# Refining a nanobody against holo-[acyl-carrier-protein] synthase

The target is a bacterial holo-[acyl-carrier-protein] synthase: MIKSGLSIVETKEIETLKPLEKFFTKSEIEESKRKIQSLAGKLAGKKSFLIAAGINNVDILNKIEIKKRSSGKPYIKINDFSIKKNLEEKCISISISHIEKFAVAFCLIYDKKETGIP

The starting binder is a nanobody: QVQLVESGGRLVQTGGSLRLSCAASGDTSSILVTGWFRQAPGKEREFVAAIARIGGPPYYADSVAGRFTISRDNAKNTVALQMNSLKPEDTAIYYCAAMVKRPGRPSIFYWGQGTQVTVSS

Backbone model:
């Protein structure tokens, strides 16, 4: 079964998030250099994941982290034990892009066995 | 490479309805998300609605939620925006945009040319 989530964040929304540490990990804040465009991308990515996972609790936003591979492709690191355990048999794909003053993110969660992931 | 063509924009009266269509061609299997943006005279372009190619609920701007419905037809590679209860403030050029995955690189957006919607008092 494939689950998906779509999230769109206006970059100015970041200016209303206080303190940033409720919404981002320390690593995310440092990596972004506190720039609103970068933080909006991370927020959109994490919200898209919550939607795909069916999680309504936004208080865990600083317990999940958007990281980047050397290629620039984003992925999610889950630091919350309960969420990590519920998803241990799943694959998670996150795509993030910017358009105008918005960040758009799309997340897929699917079974390793159902997709035939070798 | 994806090309997007919008259609269906026209003059309508307040309270009326209109259906816009966005036809995609080219590498359509690489499309992740298709959405609608709009730009009113003298204003910046704003988000309206978006839908993923695979699963999940659509996303709507607060200003259009409950009045507009976005839908997709993957067999025809089209995305539609049904606009009901139209108001003069919905007057704008409506643009289709698609987020497209790229192998080994971040995703990027492509734009359509736009279609004019005018809502008269």
């Amino acid at each position: 079964m494939i689950k998906s989530g779509l999230s769109i964040v206006e970059t100015k929304e970041i200016e209303t998030l206080k303190p940033l540490e409720k919404f981002f990990t320390k690593s995310e804040i440092e990596e972004s250099k506190r720039k609103i465009q970068s933080l909006a991308g991370k927020l959109a990515g994490k919200k898209s994941f919550l939607i795909a996972a069916g999680i309504n609790n936004v208080d865990i936003l600083n317990k999940i982290e958007i990281k980047k591979r050397s290629s620039g492709k984003p992925y999610i690191k889950i630091n919350d034990f309960s969420i990590k355990k519920n998803l241990e048999e799943k694959c998670i794909s996150i795509s993030i892009s910017h358009i105008e003053k918005f960040a758009v993110a799309f997340c897929l969660i699917y079974d390793k066995k159902e997709t035939g992931i070798p | 490479q994806v090309q997007l063509v919008e259609s269906g924009g026209r003059l309508v009266q307040t309270g009326g309805s209109l259906r816009l269509s966005c036809a995609a061609s080219g590498d359509t299997s690489s499309i992740l998300v298709t959405g609608w943006f709009r730009q009113a005279p003298g204003k910046e372009r704003e988000f309206v609605a978006a839908i993923a190619r695979i699963g999940g609920p659509p996303y709507y701007a607060d200003s259009v939620a409950g009045r507009f419905t976005i839908s997709r037809d993957n067999a025809k590679n089209t995305v539609a925006l049904q606009m009901n209860s139209l108001k003069p403030e919905d007057t704008a050029i409506y643009y289709c945009a698609a987020m497209v995955k790229r192998p080994g690189r971040p995703s990027i957006f492509y734009w359509g040319q736009g279609t004019q919607v005018t809502v008269s008092s």

The site is mainly a face of the target's strands, where hydrophobic Leu6, Ile8, Ile99, Phe102, Val104 and Phe106 lie among Ser4, Ser95 and Ser97. Nothing here was assayed: all structures and effects on binding are model predictions. Residues are numbered sequentially along each chain, without an antibody numbering scheme. Each step alters the incumbent, the best binder so far.

## Step 1: V33I/R105E

Following V33I/R105E, the binder is predicted to bind less tightly. In CDR1, Ile33 meets the same target residues as valine, Leu6 and Phe106. In CDR3, Glu105 loses arginine's faint contact with target Lys73. Two other contacts, to target His98 and Glu100, disappear, but neither substitution can be singled out.

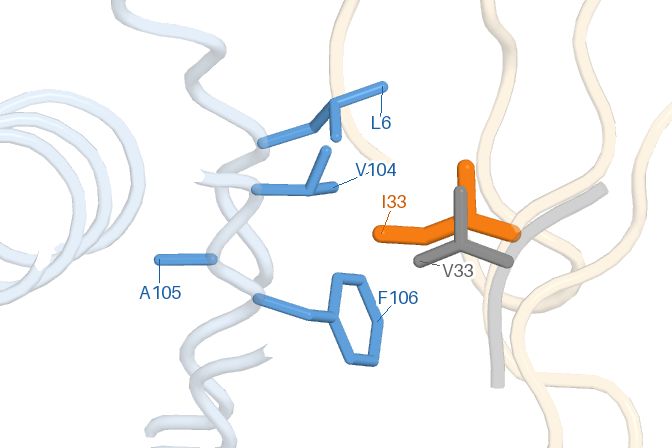
V33I near target Leu6, Val104 and Phe106, with the old side chain gray, the new one orange and target residues blue. Here and below, any dashes link polar atoms that lie close in one sampled model; some don't hold up in repeat predictions, and the text doesn't count them.

## Step 2: G56S/Y59F

With G56S/Y59F, predicted binding matches the incumbent's. In CDR2, Ser56 keeps the backbone hydrogen bond to target Ser4 and adds one to Leu6. Phe59, lacking tyrosine's hydroxyl, loses the bond to the backbone of target Ile8, along with the Leu6 contact. Gain and loss may cancel, and the incumbent stays.

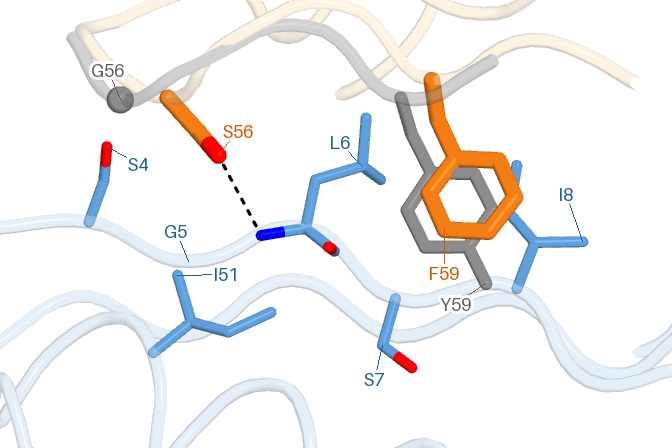
G56S/Y59F with target Ser4 through Ile8 and Ile51.

## Step 3: L32Y/G104Y

L32Y/G104Y is modelled as affinity-reducing. Tyr32 in CDR1 keeps leucine's contact with target Phe106 and adds Ser95, while Tyr104 in CDR3 only grazes target Ser71 and Lys73, as glycine did. The contacts do not explain the decline.

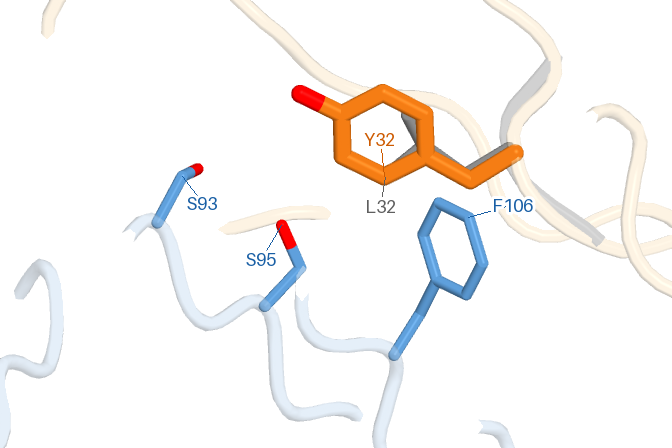
L32Y with target Ser93, Ser95 and Phe106.

## Step 4: P106L

After P106L, the binder is expected to hold the target less tightly. This CDR3 position merely brushes the target, at Ser71 and Gly72 before and Gly72 and Lys73 after. Proline restricts the backbone, so its value may lie in shaping the loop.

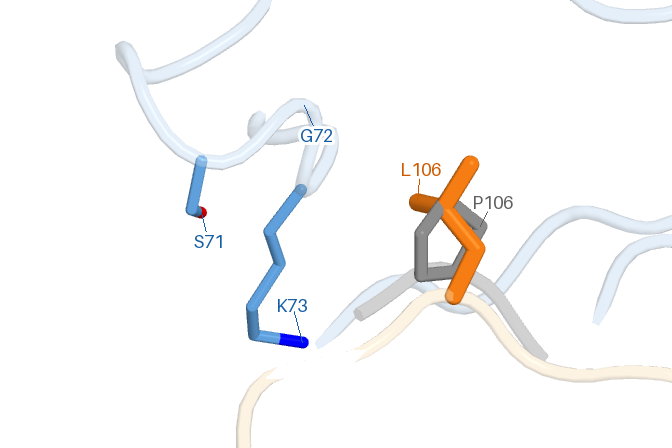
P106L with target Ser71, Gly72 and Lys73.

## Step 5: M99L

The M99L variant underperforms the incumbent in the model. Met99 in CDR3 lies against target Ser95, Ser97 and Val104, whereas leucine only skims Ser97. Methionine's longer, unbranched chain probably fits this surface better.

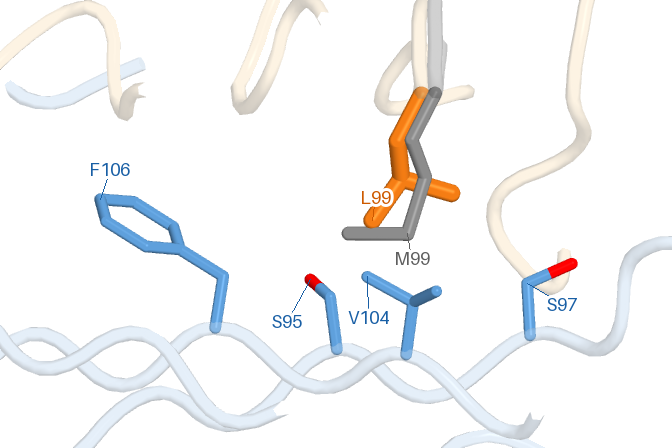
M99L with target Ser95, Ser97, Val104 and Phe106.

## Step 6: G104D/S107K

G104D/S107K is predicted to be affinity-neutral and is not kept. Asp104 loses glycine's marginal contacts. Lys107, also in CDR3, preserves the backbone bond to target Ser97 and reaches Ser95, but brings positive charge near target Lys73. A new salt bridge from framework Arg45 to target Glu100 may offset that repulsion.

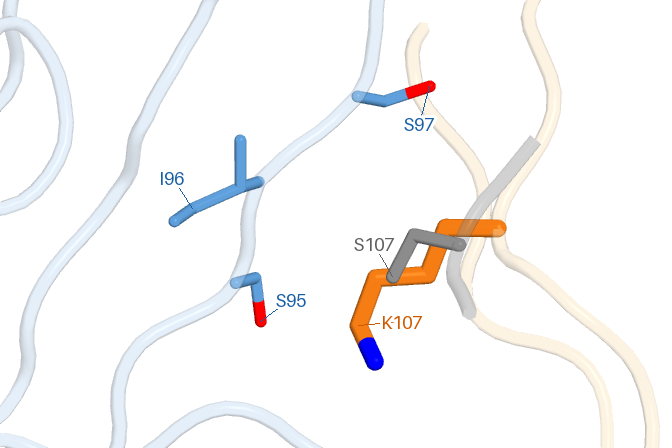
S107K with target Ser95, Ile96 and Ser97.

## Step 7: A52V/Y59W

Following A52V/Y59W, predicted binding is far weaker. Val52 in CDR2 adds target Leu6 to alanine's Phe106 contact. Trp59 spreads across target Leu6, Ser7 and Ile8 but loses the hydrogen bond to Ile8. Two larger side chains around Leu6 may crowd the interface despite touching more of it.

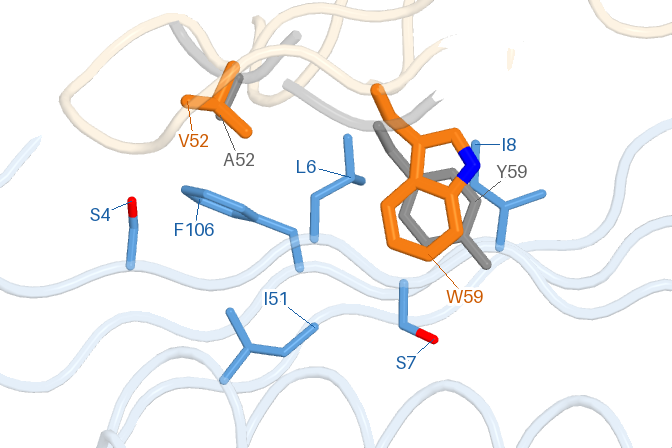
A52V/Y59W with target Ser4, Leu6, Ser7, Ile8, Ile51 and Phe106.

## Step 8: Y59H/F109W

Y59H/F109W outperforms the incumbent in the prediction and replaces it. His59 still touches target Leu6 and Ile8, without tyrosine's hydrogen bond. In CDR3, Trp109 retains phenylalanine's contacts with target Ile99 and Val104 and forms hydrogen bonds to Ser97 and the His98 backbone. An indole suits such mixed surroundings, though this step cannot apportion the credit.

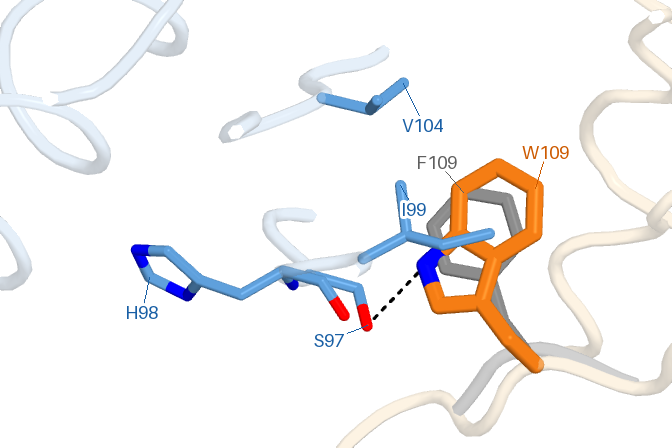
F109W with target Ser97, His98, Ile99 and Val104.

## Step 9: I54V

I54V is computed to leave affinity about unchanged, so isoleucine stays. Valine at this CDR2 position trades target Pro118 for Phe106, and binder residues 54 and 56 lose their backbone bonds to target Ser4. The loop seems to tolerate some rearrangement.

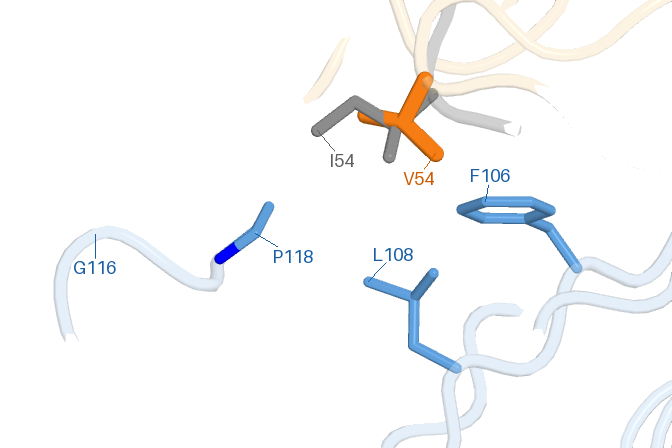
I54V with target Phe106, Leu108, Gly116 and Pro118.

## Step 10: R105E

With R105E alone, the binder is predicted to bind more tightly and becomes the incumbent. Neither side chain holds a steady target contact, and contacts elsewhere shift both ways, giving no clear explanation. Removing positive charge near target Lys73 may help. The same substitution lost in step 1, but with V33I and on a different background.

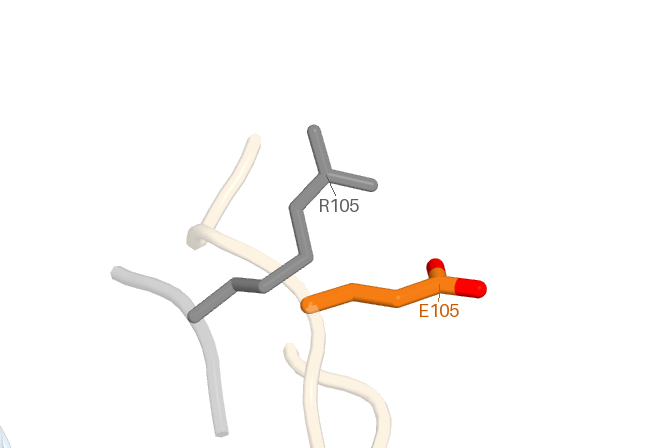
R105E, with no target residue close enough to be drawn.

## Step 11: P57A

In the model, P57A performs like the incumbent and is set aside. Pro57 in CDR2 rests against target Ile51, while alanine only brushes Leu6. Binder Gly55 and Gly56 also lose their bonds to target Ser4, at surprisingly little apparent cost.

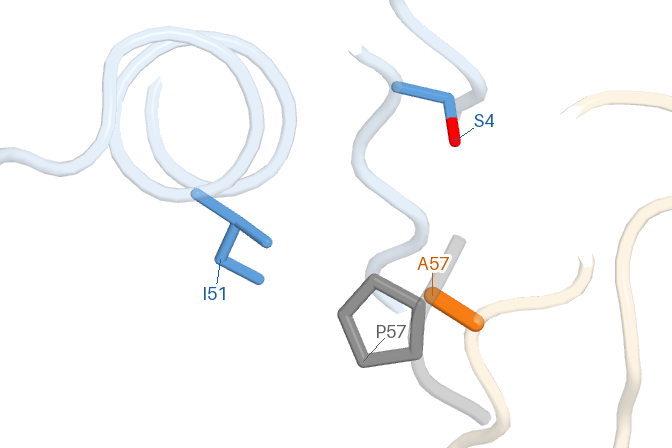
P57A with target Ser4 and Ile51.

## Step 12: L32V/W109Y

L32V/W109Y is predicted to reduce affinity sharply. Val32 loses leucine's faint contact with target Ser95. Tyr109 still bonds to target Ser97 and touches Ile99, but no longer reaches Val104. That lost hydrophobic coverage is a plausible cause, though the pair is not separated.

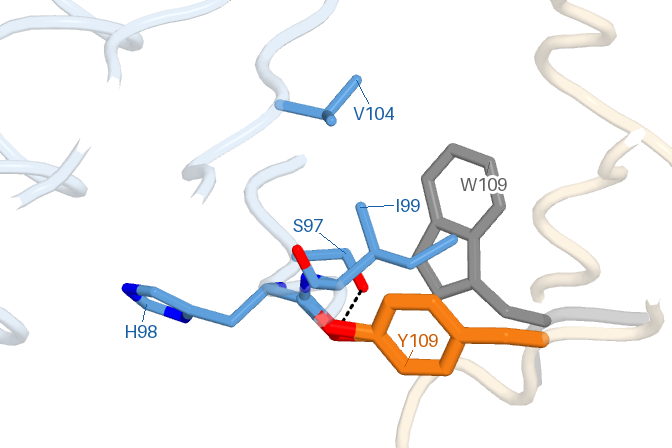
W109Y with target Ser97, His98, Ile99 and Val104.

## Step 13: H59D/R102G

Following H59D/R102G, tighter binding is expected, and both substitutions carry forward. Asp59 gives up target Leu6 and Ser7 but keeps Ile8 and restores a hydrogen bond to its backbone, for which a carboxylate is a good acceptor. CDR3 position 102 has no steady contact before or after. Binder Val33, Ile54 and Met99 regain contacts with target Phe106, Ser4 and Ser95, respectively. Either substitution could drive the gain.

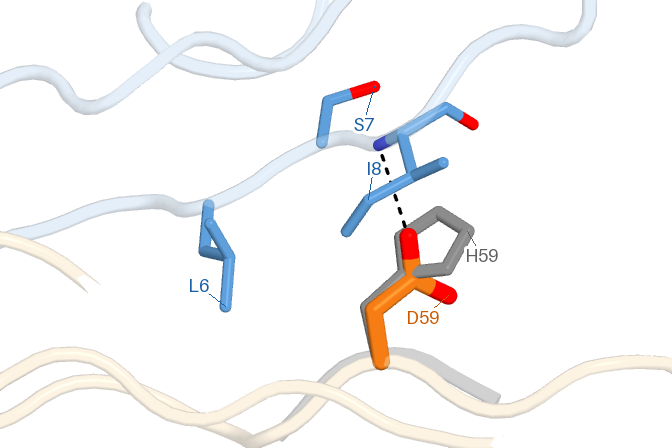
H59D with target Leu6, Ser7 and Ile8.

## Step 14: V33M/E105Q

V33M/E105Q falls far below the incumbent in predicted binding. Met33 keeps target Leu6 but swaps Phe106 for Val104, and binder Met99 loses target Ser95 and Ile96. Gln105 lies against target Gly72 and Lys73, as Glu105 now does, but lacks its complementary charge. Disturbed packing, lost attraction or both may be responsible.

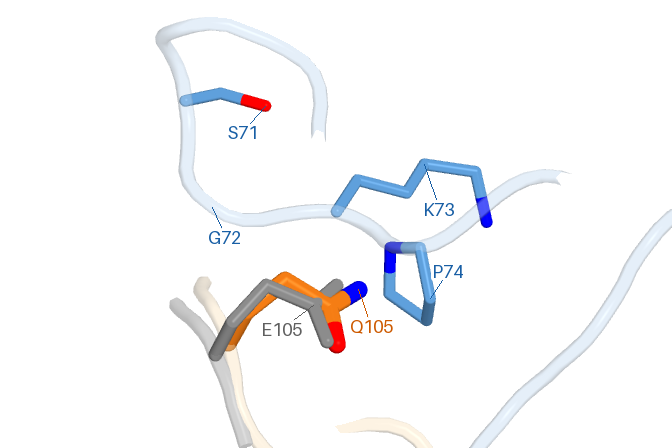
E105Q with target Ser71, Gly72, Lys73 and Pro74.

## Step 15: G56L

G56L is modelled as strongly affinity-reducing. Leu56 hardly reaches target Ser4, the backbone bonds from binder positions 55 and 56 vanish, and binder Met99 loses contacts. Those bonds were lost cheaply in step 11, and serine was tolerated in step 2, so leucine's bulk is the likelier problem.

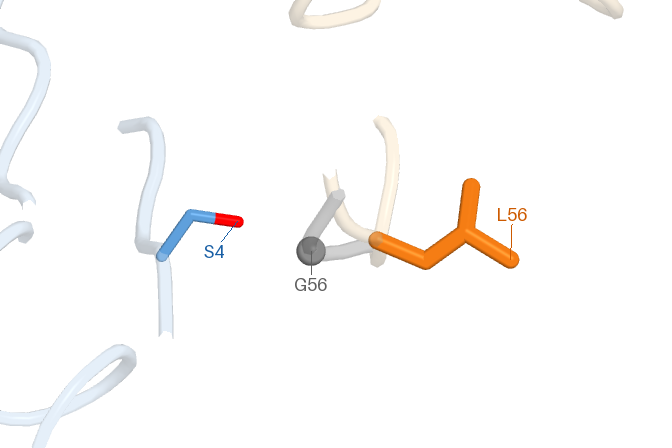
G56L with target Ser4.

## Step 16: M99Q/P106I

After M99Q/P106I, the binder is predicted to bind less tightly. Gln99 hydrogen-bonds to target Ser97 but abandons methionine's packing against Ser95, Ile96 and Val104. Ile106 loses proline's slight contacts with target Ile96 and Ser97. The result agrees with the single substitutions at both positions.

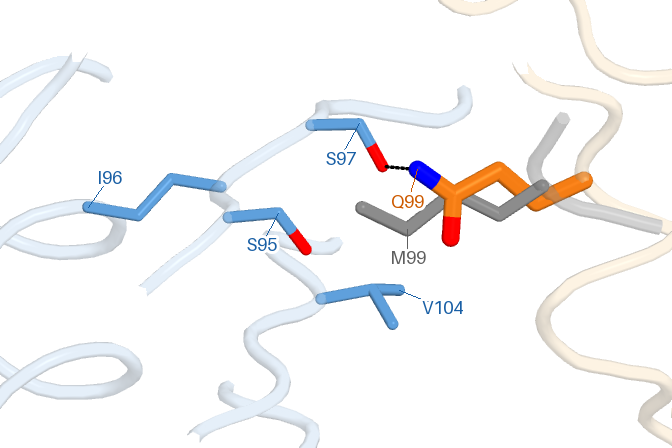
M99Q with target Ser95, Ile96, Ser97 and Val104.

## Step 17: W109F

The reversion W109F badly underperforms the incumbent in the model. Phenylalanine touches target Ser97, His98, Ile99 and Val104, but its ring cannot make tryptophan's hydrogen bonds. This isolates position 109 and suggests that tryptophan contributed to the gain in step 8.

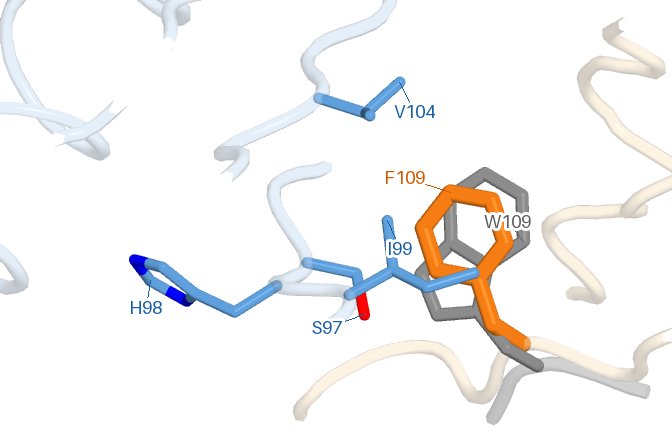
W109F with target Ser97, His98, Ile99 and Val104.

## Step 18: S107Q/W109Y

S107Q/W109Y is predicted to lower affinity greatly. Gln107 loses serine's backbone bond to target Ser97. Tyr109 contacts target Ile99 and Val104 but makes neither of tryptophan's hydrogen bonds. Both substitutions thus loosen ties to one strand, and their shares are unknown.

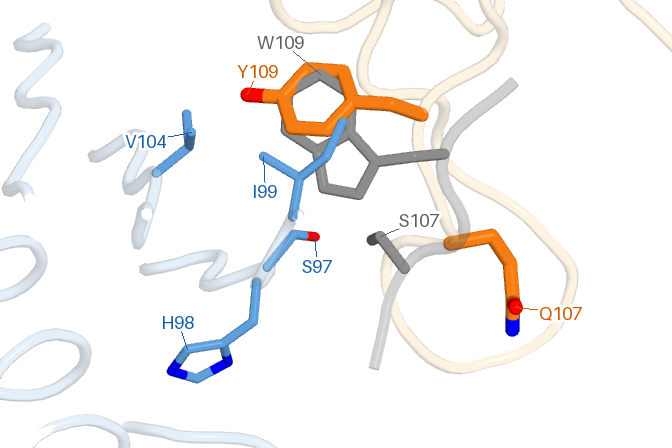
S107Q/W109Y with target Ser97, His98, Ile99 and Val104.

## The resulting binder

The best design comes from step 13 and carries Y59D/R102G/R105E/F109W: QVQLVESGGRLVQTGGSLRLSCAASGDTSSILVTGWFRQAPGKEREFVAAIARIGGPPDYADSVAGRFTISRDNAKNTVALQMNSLKPEDTAIYYCAAMVKGPGEPSIWYWGQGTQVTVSS

It is predicted to bind far better than the starting nanobody, with a confidently modelled interface.

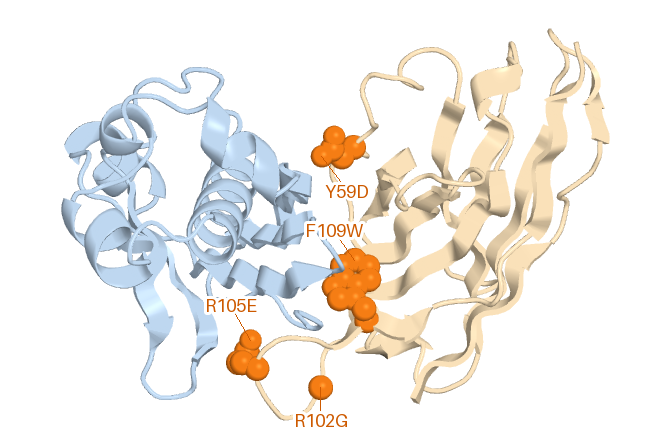
The final complex, with the target pale blue, the binder pale orange and side chains that differ from the start as orange spheres.

## What this target wants

Above all, the predictions favor tryptophan at binder position 109, covering target Ile99 and Val104 while hydrogen-bonding to Ser97 and His98. Beside it they favor flexible, hydrophobic Met99 and a backbone bond from position 107 to target Ser97.

Near target Leu6 and Phe106, they favor keeping compact Val33 and Ala52, although larger residues were tried only in pairs. Binder position 56 should stay small beside target Ser4, and Asp59 offers an acceptor to the backbone of target Ile8. Glutamate is preferred to arginine at binder position 105, near target Lys73, and proline to leucine at 106. Gly102 comes along without evidence of its own.

The untested framework also carries the modelled interface: binder Phe37, Phe47 and Trp111 cover target Ile8, Ile99 and Phe102, while binder Glu44 and Arg45 pair with target Lys101 and Glu100.

The predictions argue against smaller aromatics at binder position 109, shorter or polar replacements for Met99, and added bulk at 56 or at 52 and 59 together.